# Reading a minibinder's interface with a PadR regulator

Our target is a PadR N-terminal domain-containing transcription regulator from Lacticaseibacillus: MRRLPSQLLKGSLEGALLQVIANRETYAYEIHQALVDAGFGEIADGTIYPLLLKLEKANQISGEKRASPNGGPPRKYYHLLPAGQAALAAFDADWTQLATAMRRLKGVGK

Our starting design is a 78-residue minibinder: NEIEEVVDEMVRIDRSYKRRIRRVERSGEGNDEELEELKEEKHDVMEMQYELLYEVLEANGLGYEDFEEVADELEKLL

Structure prediction before any mutation:
């Protein structure tokens, strides 16, 4: 499966991160794996971590550092904040609008 | 300067983990759990480094746009 084009990725990755974190409290490695499993492919660290910081600075997610289960370096766990729930809902509405528009152009339901 | 020092360290850390991961993979003796733990550790360490990079940029009067640009350029080195 080929990687999403840059323009589609830019339009979807913030929403994807919010959804991954909404599904359950999670951390960096799990986020990367969830994106791979969903079909986004491997997304570069230089793309993922700035976006997570952006969402955190916008108070959409909260990150808390905890001791690693295996005695390794500290691990940062993310959970969704109310502003993040609102941002995800807005993204879902926009996505639905886009999907509906594309469906109409393809003739489905007309 | 302080920004360059952080970037250089991030490159060294990333390459060190990649060498360690490749060594385990090539040995044929690696257990899947051990390989996964190493990959998880790399992500935890690198995340802390990106946070440090942002903090150093802020301390130097730079903002999120500068962070994105540096992160994009760093990607080319990794």
């Amino acid at each position: 499966m080929r990687r999403l084009p840059s323009q589609l990725l830019k339009g979807s990755l913030e929403g994807a991160l919010l959804q991954v974190i909404a599904n359950r409290e999670t951390y960096a490695y799990e986020i990367h794996q969830a994106l791979v499993d969903a079909g986004f492919g491997e997304i570069a660290d230089g793309t993922i971590y700035p976006l997570l910081l952006k969402l955190e600075k916008a108070n959409q997610i909260s990150g808390e550092k905890r001791a690693s289960p295996n005695g390794g370096p500290p691990r940062k766990y993310y959970h969704l904040l109310p502003a993040g729930q609102a941002a995800l809902a807005a993204f879902d509405a926009d996505w639905t609008q886009l999907a509906t528009a594309m469906r109409r152009l393809k003739g489905v339901g007309k | 300067n302080e920004i360059e020092e952080v970037v250089d360290e991030m490159v060294r850390i990333d390459r060190s983990y990649k060498r360690r991961i490749r060594r385990v993979e090539r040995s044929g003796e690696g257990n899947d759990e051990e390989l996964e733990e190493l990959k998880e550790e790399k992500h935890d360490v690198m995340e802390m480094q990106y946070e440090l990079l942002y903090e150093v940029l802020e301390a130097n009067g730079l903002g999120y746009e500068d962070f994105e640009e540096v992160a994009d350029e760093l990607e080319k080195l990794l």

Let's begin with the site. Helix 2 of the binder runs past the target's aromatic Y27, Y29 and Y49 and along the stretch from P73 to Y78, which includes the positively charged R75 and K76. Helix 3 of the binder lies against the target helix that carries G46, P50 and L53.

Every structure and binding effect here is inferred by computation, and none has been measured. We compare each candidate with the current lead, the best design up to that point.

## 1. Y64F

We start on binder helix 3 with Y64F, and predicted binding is stronger. The tyrosine rests against target P50 and K54 and hydrogen-bonds to the backbone of P50. Phenylalanine gives up that bond, keeps both neighbours and also reaches target L53. A purely hydrophobic ring seems to suit this largely nonpolar patch better. This candidate becomes the current lead.

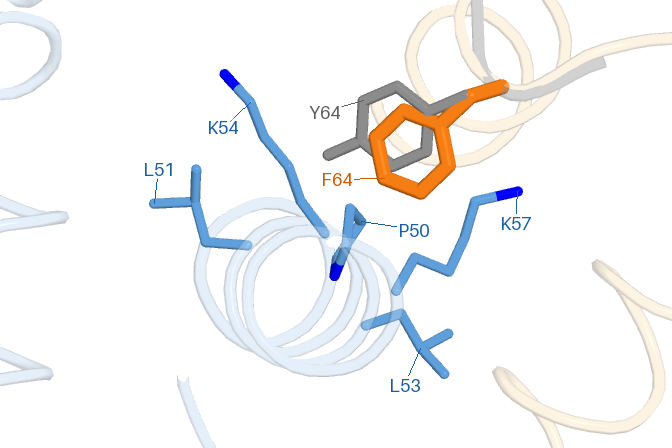
Binder Y64F beside target P50, L53, K54 and K57, with the old side chain gray, the new one orange and the target's residues blue. Here and below, any dashes link polar atoms that lie close in one sampled model; the discussion ignores those that don't recur across predictions.

## 2. E40Y

Moving to helix 2, we take E40Y, and predicted affinity falls. The glutamate hydrogen-bonds to target Y27, leans on Y29 and forms a salt bridge with R75. Tyrosine touches both rings but makes neither polar interaction, and binder F64 also loses contact with target P50. Aromatic packing appears to be a poor trade for the carboxylate, so we keep E40.

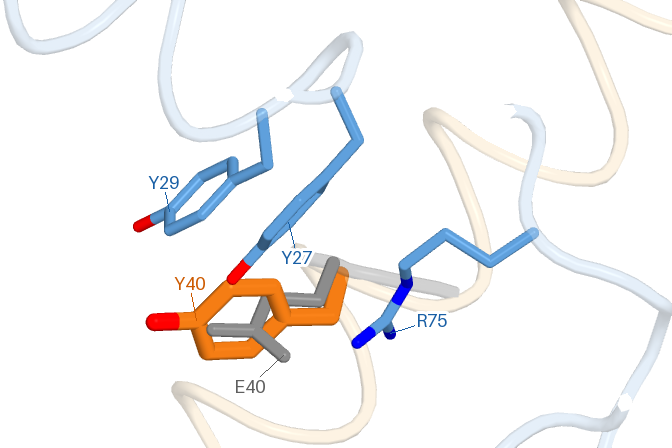
Binder E40Y with target Y27, Y29 and R75.

## 3. Y50Q

Further along helix 2, Y50Q is expected to reduce affinity sharply. The tyrosine lies against target D45, G46 and Y49 and hydrogen-bonds to the G46 backbone. Glutamine can form hydrogen bonds too, but lacks the broad, flat ring. This candidate cannot be placed reliably on the target, so any explanation rests on what the tyrosine provides.

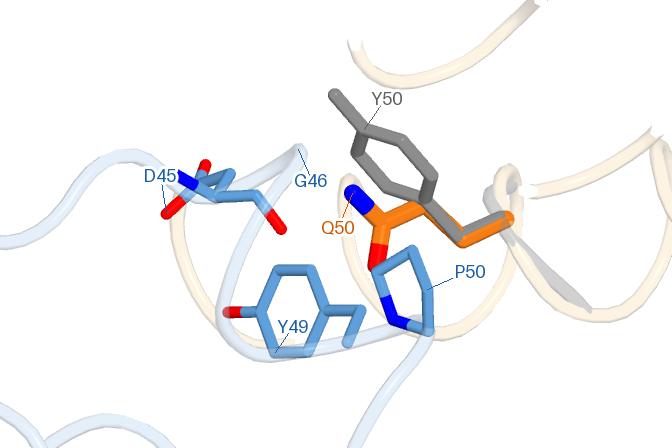
Binder Y50Q, laid onto the current lead's pose, near target D45, G46, Y49 and P50.

## 4. Y50L

With Y50L, predicted binding is far weaker. Leucine is hydrophobic, but it is shorter than tyrosine and has no hydroxyl to offer the backbone of target G46. Again there is no dependable model of the complex. The result suggests that hydrophobicity alone is not enough here.

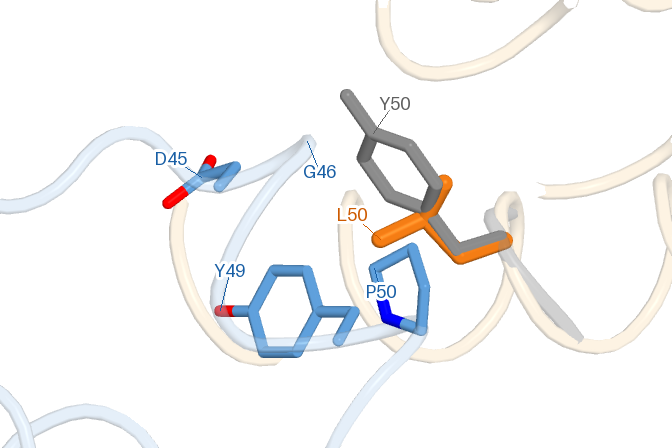
Binder Y50L, superimposed on the current lead's pose, with target D45, G46, Y49 and P50.

## 5. Y50R

Next comes Y50R, and predicted affinity falls steeply. Arginine has length, a flat end and hydrogen-bond donors, yet how this candidate would sit on the target is uncertain. Presumably a flexible, charged chain cannot reproduce the ring's fit against target G46 and Y49. The current lead keeps its tyrosine.

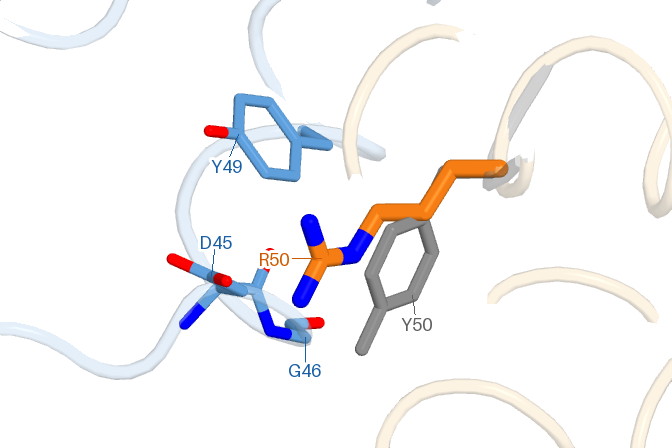
Binder Y50R, overlaid on the current lead's pose, beside target D45, G46 and Y49.

## 6. E36K

E36K reverses a charge early in helix 2 and is expected to enhance affinity. Where glutamate hydrogen-bonds to target Y29, lysine lies against that residue. Nearby, binder E40 gains packing against target Y27 and R75, although binder D14 also comes close to the like-charged target D45.

Lysine's long hydrocarbon stem may suit the aromatic surface, and removing a negative charge one turn from binder E40 may help that residue settle. We carry K36 forward with F64 in the current lead.

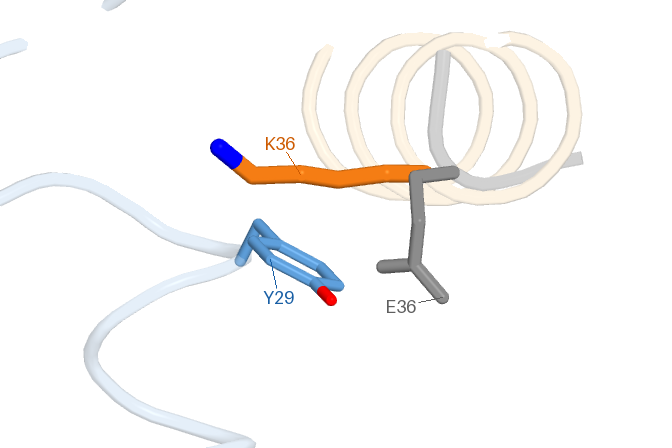
Binder E36K next to target Y29.

## 7. A71N

Back on helix 3, A71N makes predicted binding weaker. Alanine's methyl group sits against target G46, where the absence of a side chain lets the helices come close. Asparagine contacts target P50 instead, and binder F64 loses its contact with target L53. The larger, polar side chain probably disturbs a snug fit, and A71 stays.

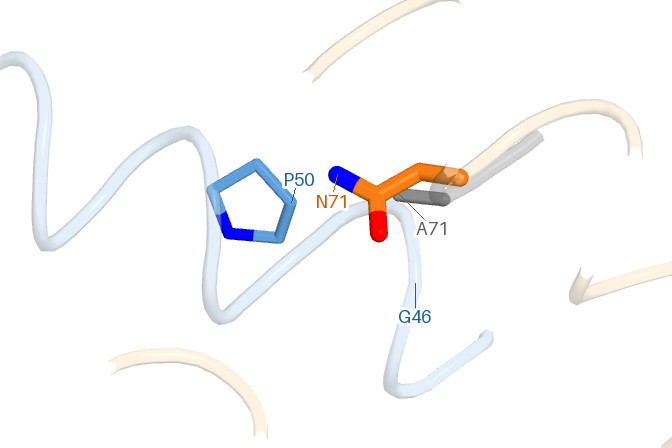
Binder A71N with target G46 and P50.

## 8. E47R

Now consider E47R on helix 2, which leaves predicted affinity about the same. Glutamate nestles among target Y49, K76 and Y78 and hydrogen-bonds to Y78. Arginine keeps the packing with Y49 and K76 and bonds to the backbone of target P74, while bringing its positive charge near K76.

Elsewhere, binder M48 loses contact with target P74, and binder E51 loses its salt bridge to target K65. These contacts do not readily explain the even outcome. The replacement is not carried forward.

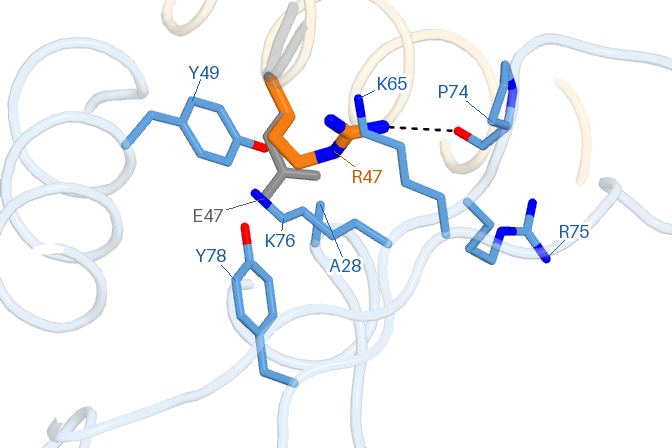
Binder E47R among target Y49, K65, P74, K76 and Y78.

## 9. D72N

D72N removes a charge from helix 3, and predicted binding is essentially unchanged. The aspartate only grazes target G46, and asparagine makes no consistent contact with the target. There seems to be little to gain or lose, and the current lead stands.

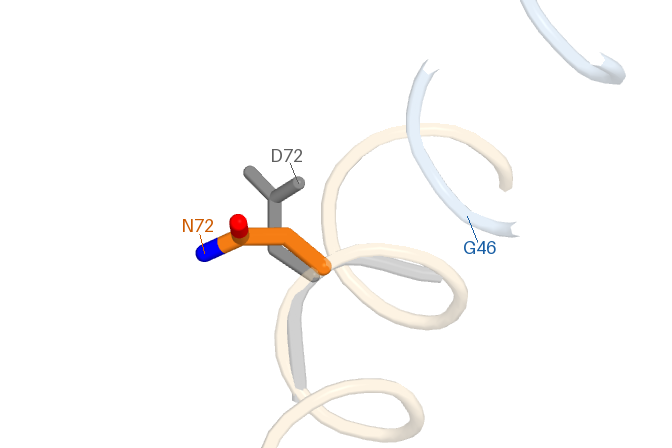
Binder D72N near target G46.

## 10. E40Y

We return to E40Y, now in a binder carrying K36, and predicted binding is much weaker. By this point the glutamate packs against target Y27, Y29 and R75, besides hydrogen-bonding to Y27 and pairing with the charge of R75. Tyrosine retains only the Y29 contact.

Binder K36 also parts from target Y29, and binder H43 from target A28. The like charges of binder D14 and target D45 separate, but that apparently cannot compensate. In both backgrounds, the predictions prefer glutamate, which we retain.

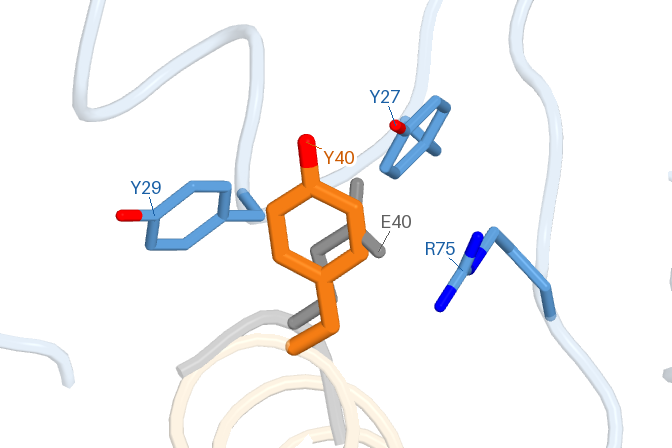
Binder E40Y beside target Y27, Y29 and R75.

## 11. Y50V

For Y50V, the outcome is a large fall in predicted affinity. Valine is short, branched near the backbone and generally less comfortable in a helix. It is unlikely to span target D45, G46 and Y49 as tyrosine does, and its side chain cannot hydrogen-bond. As with glutamine, leucine and arginine, no trustworthy binding arrangement emerges, and binder Y50 remains.

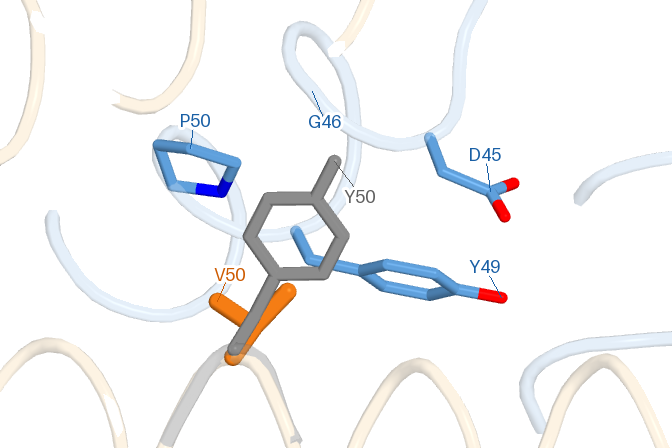
Binder Y50V, laid onto the current lead's pose, with target D45, G46, Y49 and P50.

## 12. E37Y

Early in helix 2, E37Y has no appreciable effect on predicted affinity. In the current lead, the glutamate just brushes N70 in a target loop, whereas tyrosine rests against it. Added contact with a polar loop at the edge of the site may simply be worth little. We stay with E37.

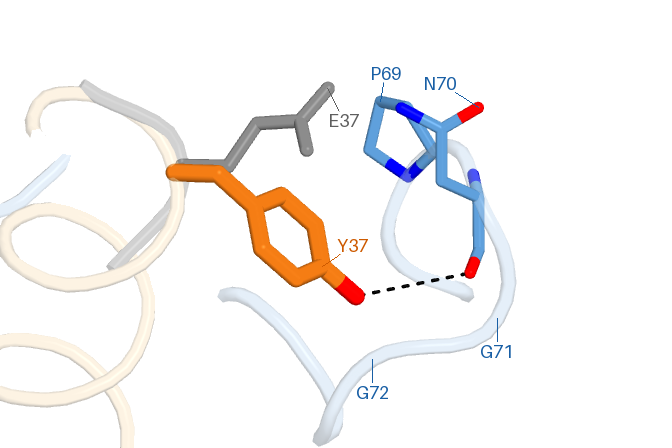
Binder E37Y alongside target P69, N70, G71 and G72.

## 13. Y54Q

Late in helix 2 we have Y54Q, and predicted binding holds roughly steady. Tyrosine lies against target L53 and K57 and hydrogen-bonds to K57, while glutamine keeps only the packing with K57. Perhaps the loss is tolerated because binder F64 and F67 also cover target L53. With no advantage predicted, the current lead keeps Y54.

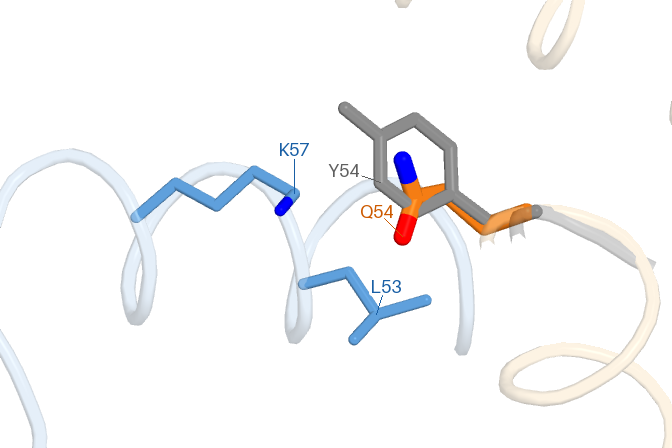
Binder Y54Q with target L53 and K57.

## 14. E47L

E47L is expected to leave affinity about where it is. Leucine fits against target Y49, K76 and Y78, as glutamate does, but without the hydrogen bond to Y78. A backbone hydrogen bond between binder H43 and target Y49 also disappears.

Acidic, basic and nonpolar residues thus fare alike at binder position 47. All reach target Y49 and K76, which suggests that filling the space matters more than charge. E47 stays in place.

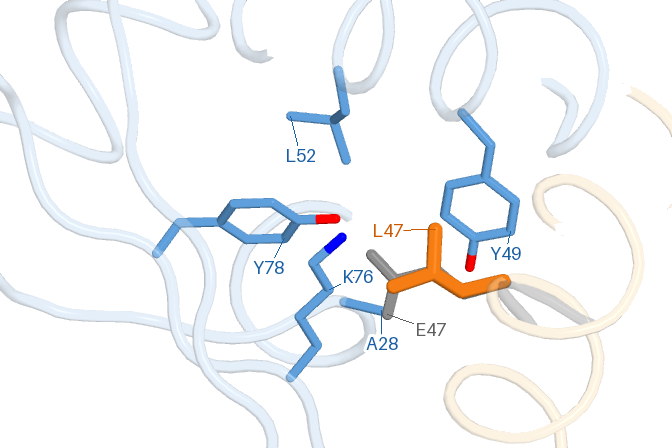
Binder E47L among target A28, Y49, L52, K76 and Y78.

## 15. H43N

With H43N, in the middle of helix 2, predicted affinity hardly moves. Histidine touches target A28, Y29 and H32 and hydrogen-bonds to H32 and Y49. Asparagine loses those bonds and the H32 packing, but preserves contact with A28 and Y29 and a separate backbone hydrogen bond to Y49. Those shared interactions may be the ones that matter. The current lead is unchanged.

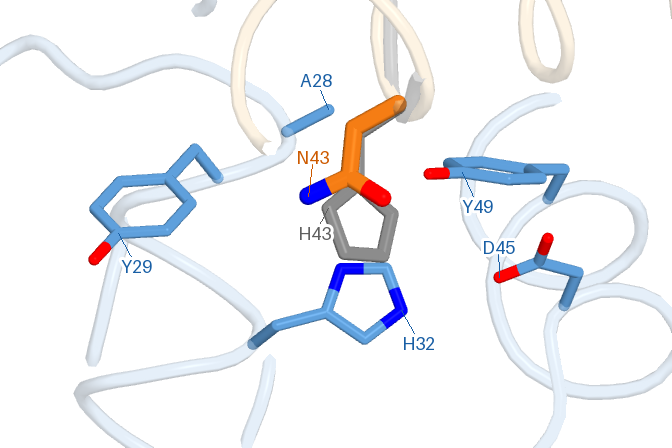
Binder H43N with target A28, Y29, H32 and Y49.

## 16. A71Y

A71Y puts a large ring on helix 3 and is expected to reduce affinity greatly. Like asparagine, tyrosine exchanges alanine's contact with target G46 for one with P50. This time binder F64 loses target P50, and binder F67 loses both P50 and L53. The extra bulk plausibly wedges helix 3 away from its hydrophobic patch, and we keep the alanine.

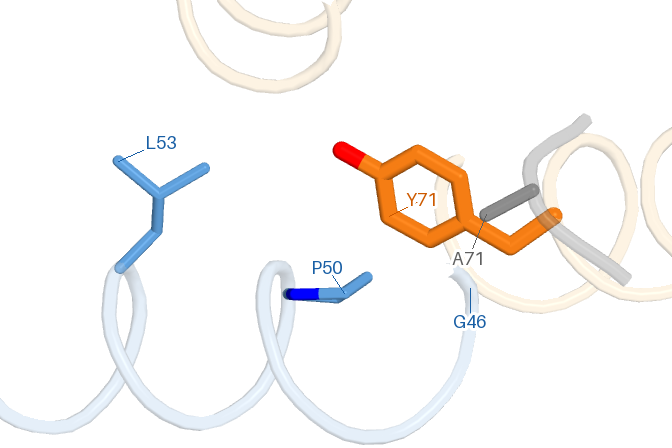
Binder A71Y beside target G46, P50 and L53.

## What this target asks of a binder

The best design of the series carries Y64F and E36K, and its predicted binding is far stronger than that of the starting design. Its interface is modelled with confidence.

Here is its sequence: NEIEEVVDEMVRIDRSYKRRIRRVERSGEGNDEELKELKEEKHDVMEMQYELLYEVLEANGLGFEDFEEVADELEKLL

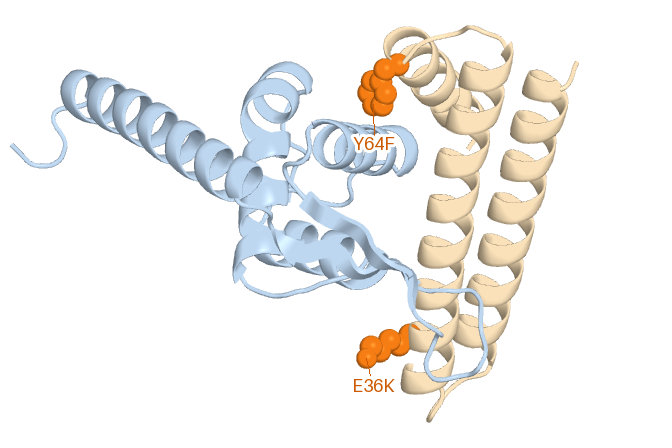
The whole final complex, with the target pale blue, the binder pale orange and the side chains from E36K and Y64F as orange spheres.

So what do we take away? On binder helix 2, the predictions favor tyrosine at 50, with its ring and hydroxyl set against the target surface around G46 and Y49. They favor glutamate at 40 to engage target Y27 and R75, and lysine over glutamate at 36, beside target Y29. On helix 3, they favor a small alanine at 71 opposite target G46, and phenylalanine at 64, which joins binder F67 over target P50 and L53.

Binder positions 37, 43, 47, 54 and 72 accept the replacements tried with little predicted change, even where contacts are lost. What the predictions warn against is removing the ring at 50, trading the carboxylate at 40 for an aromatic group, or adding bulk at 71.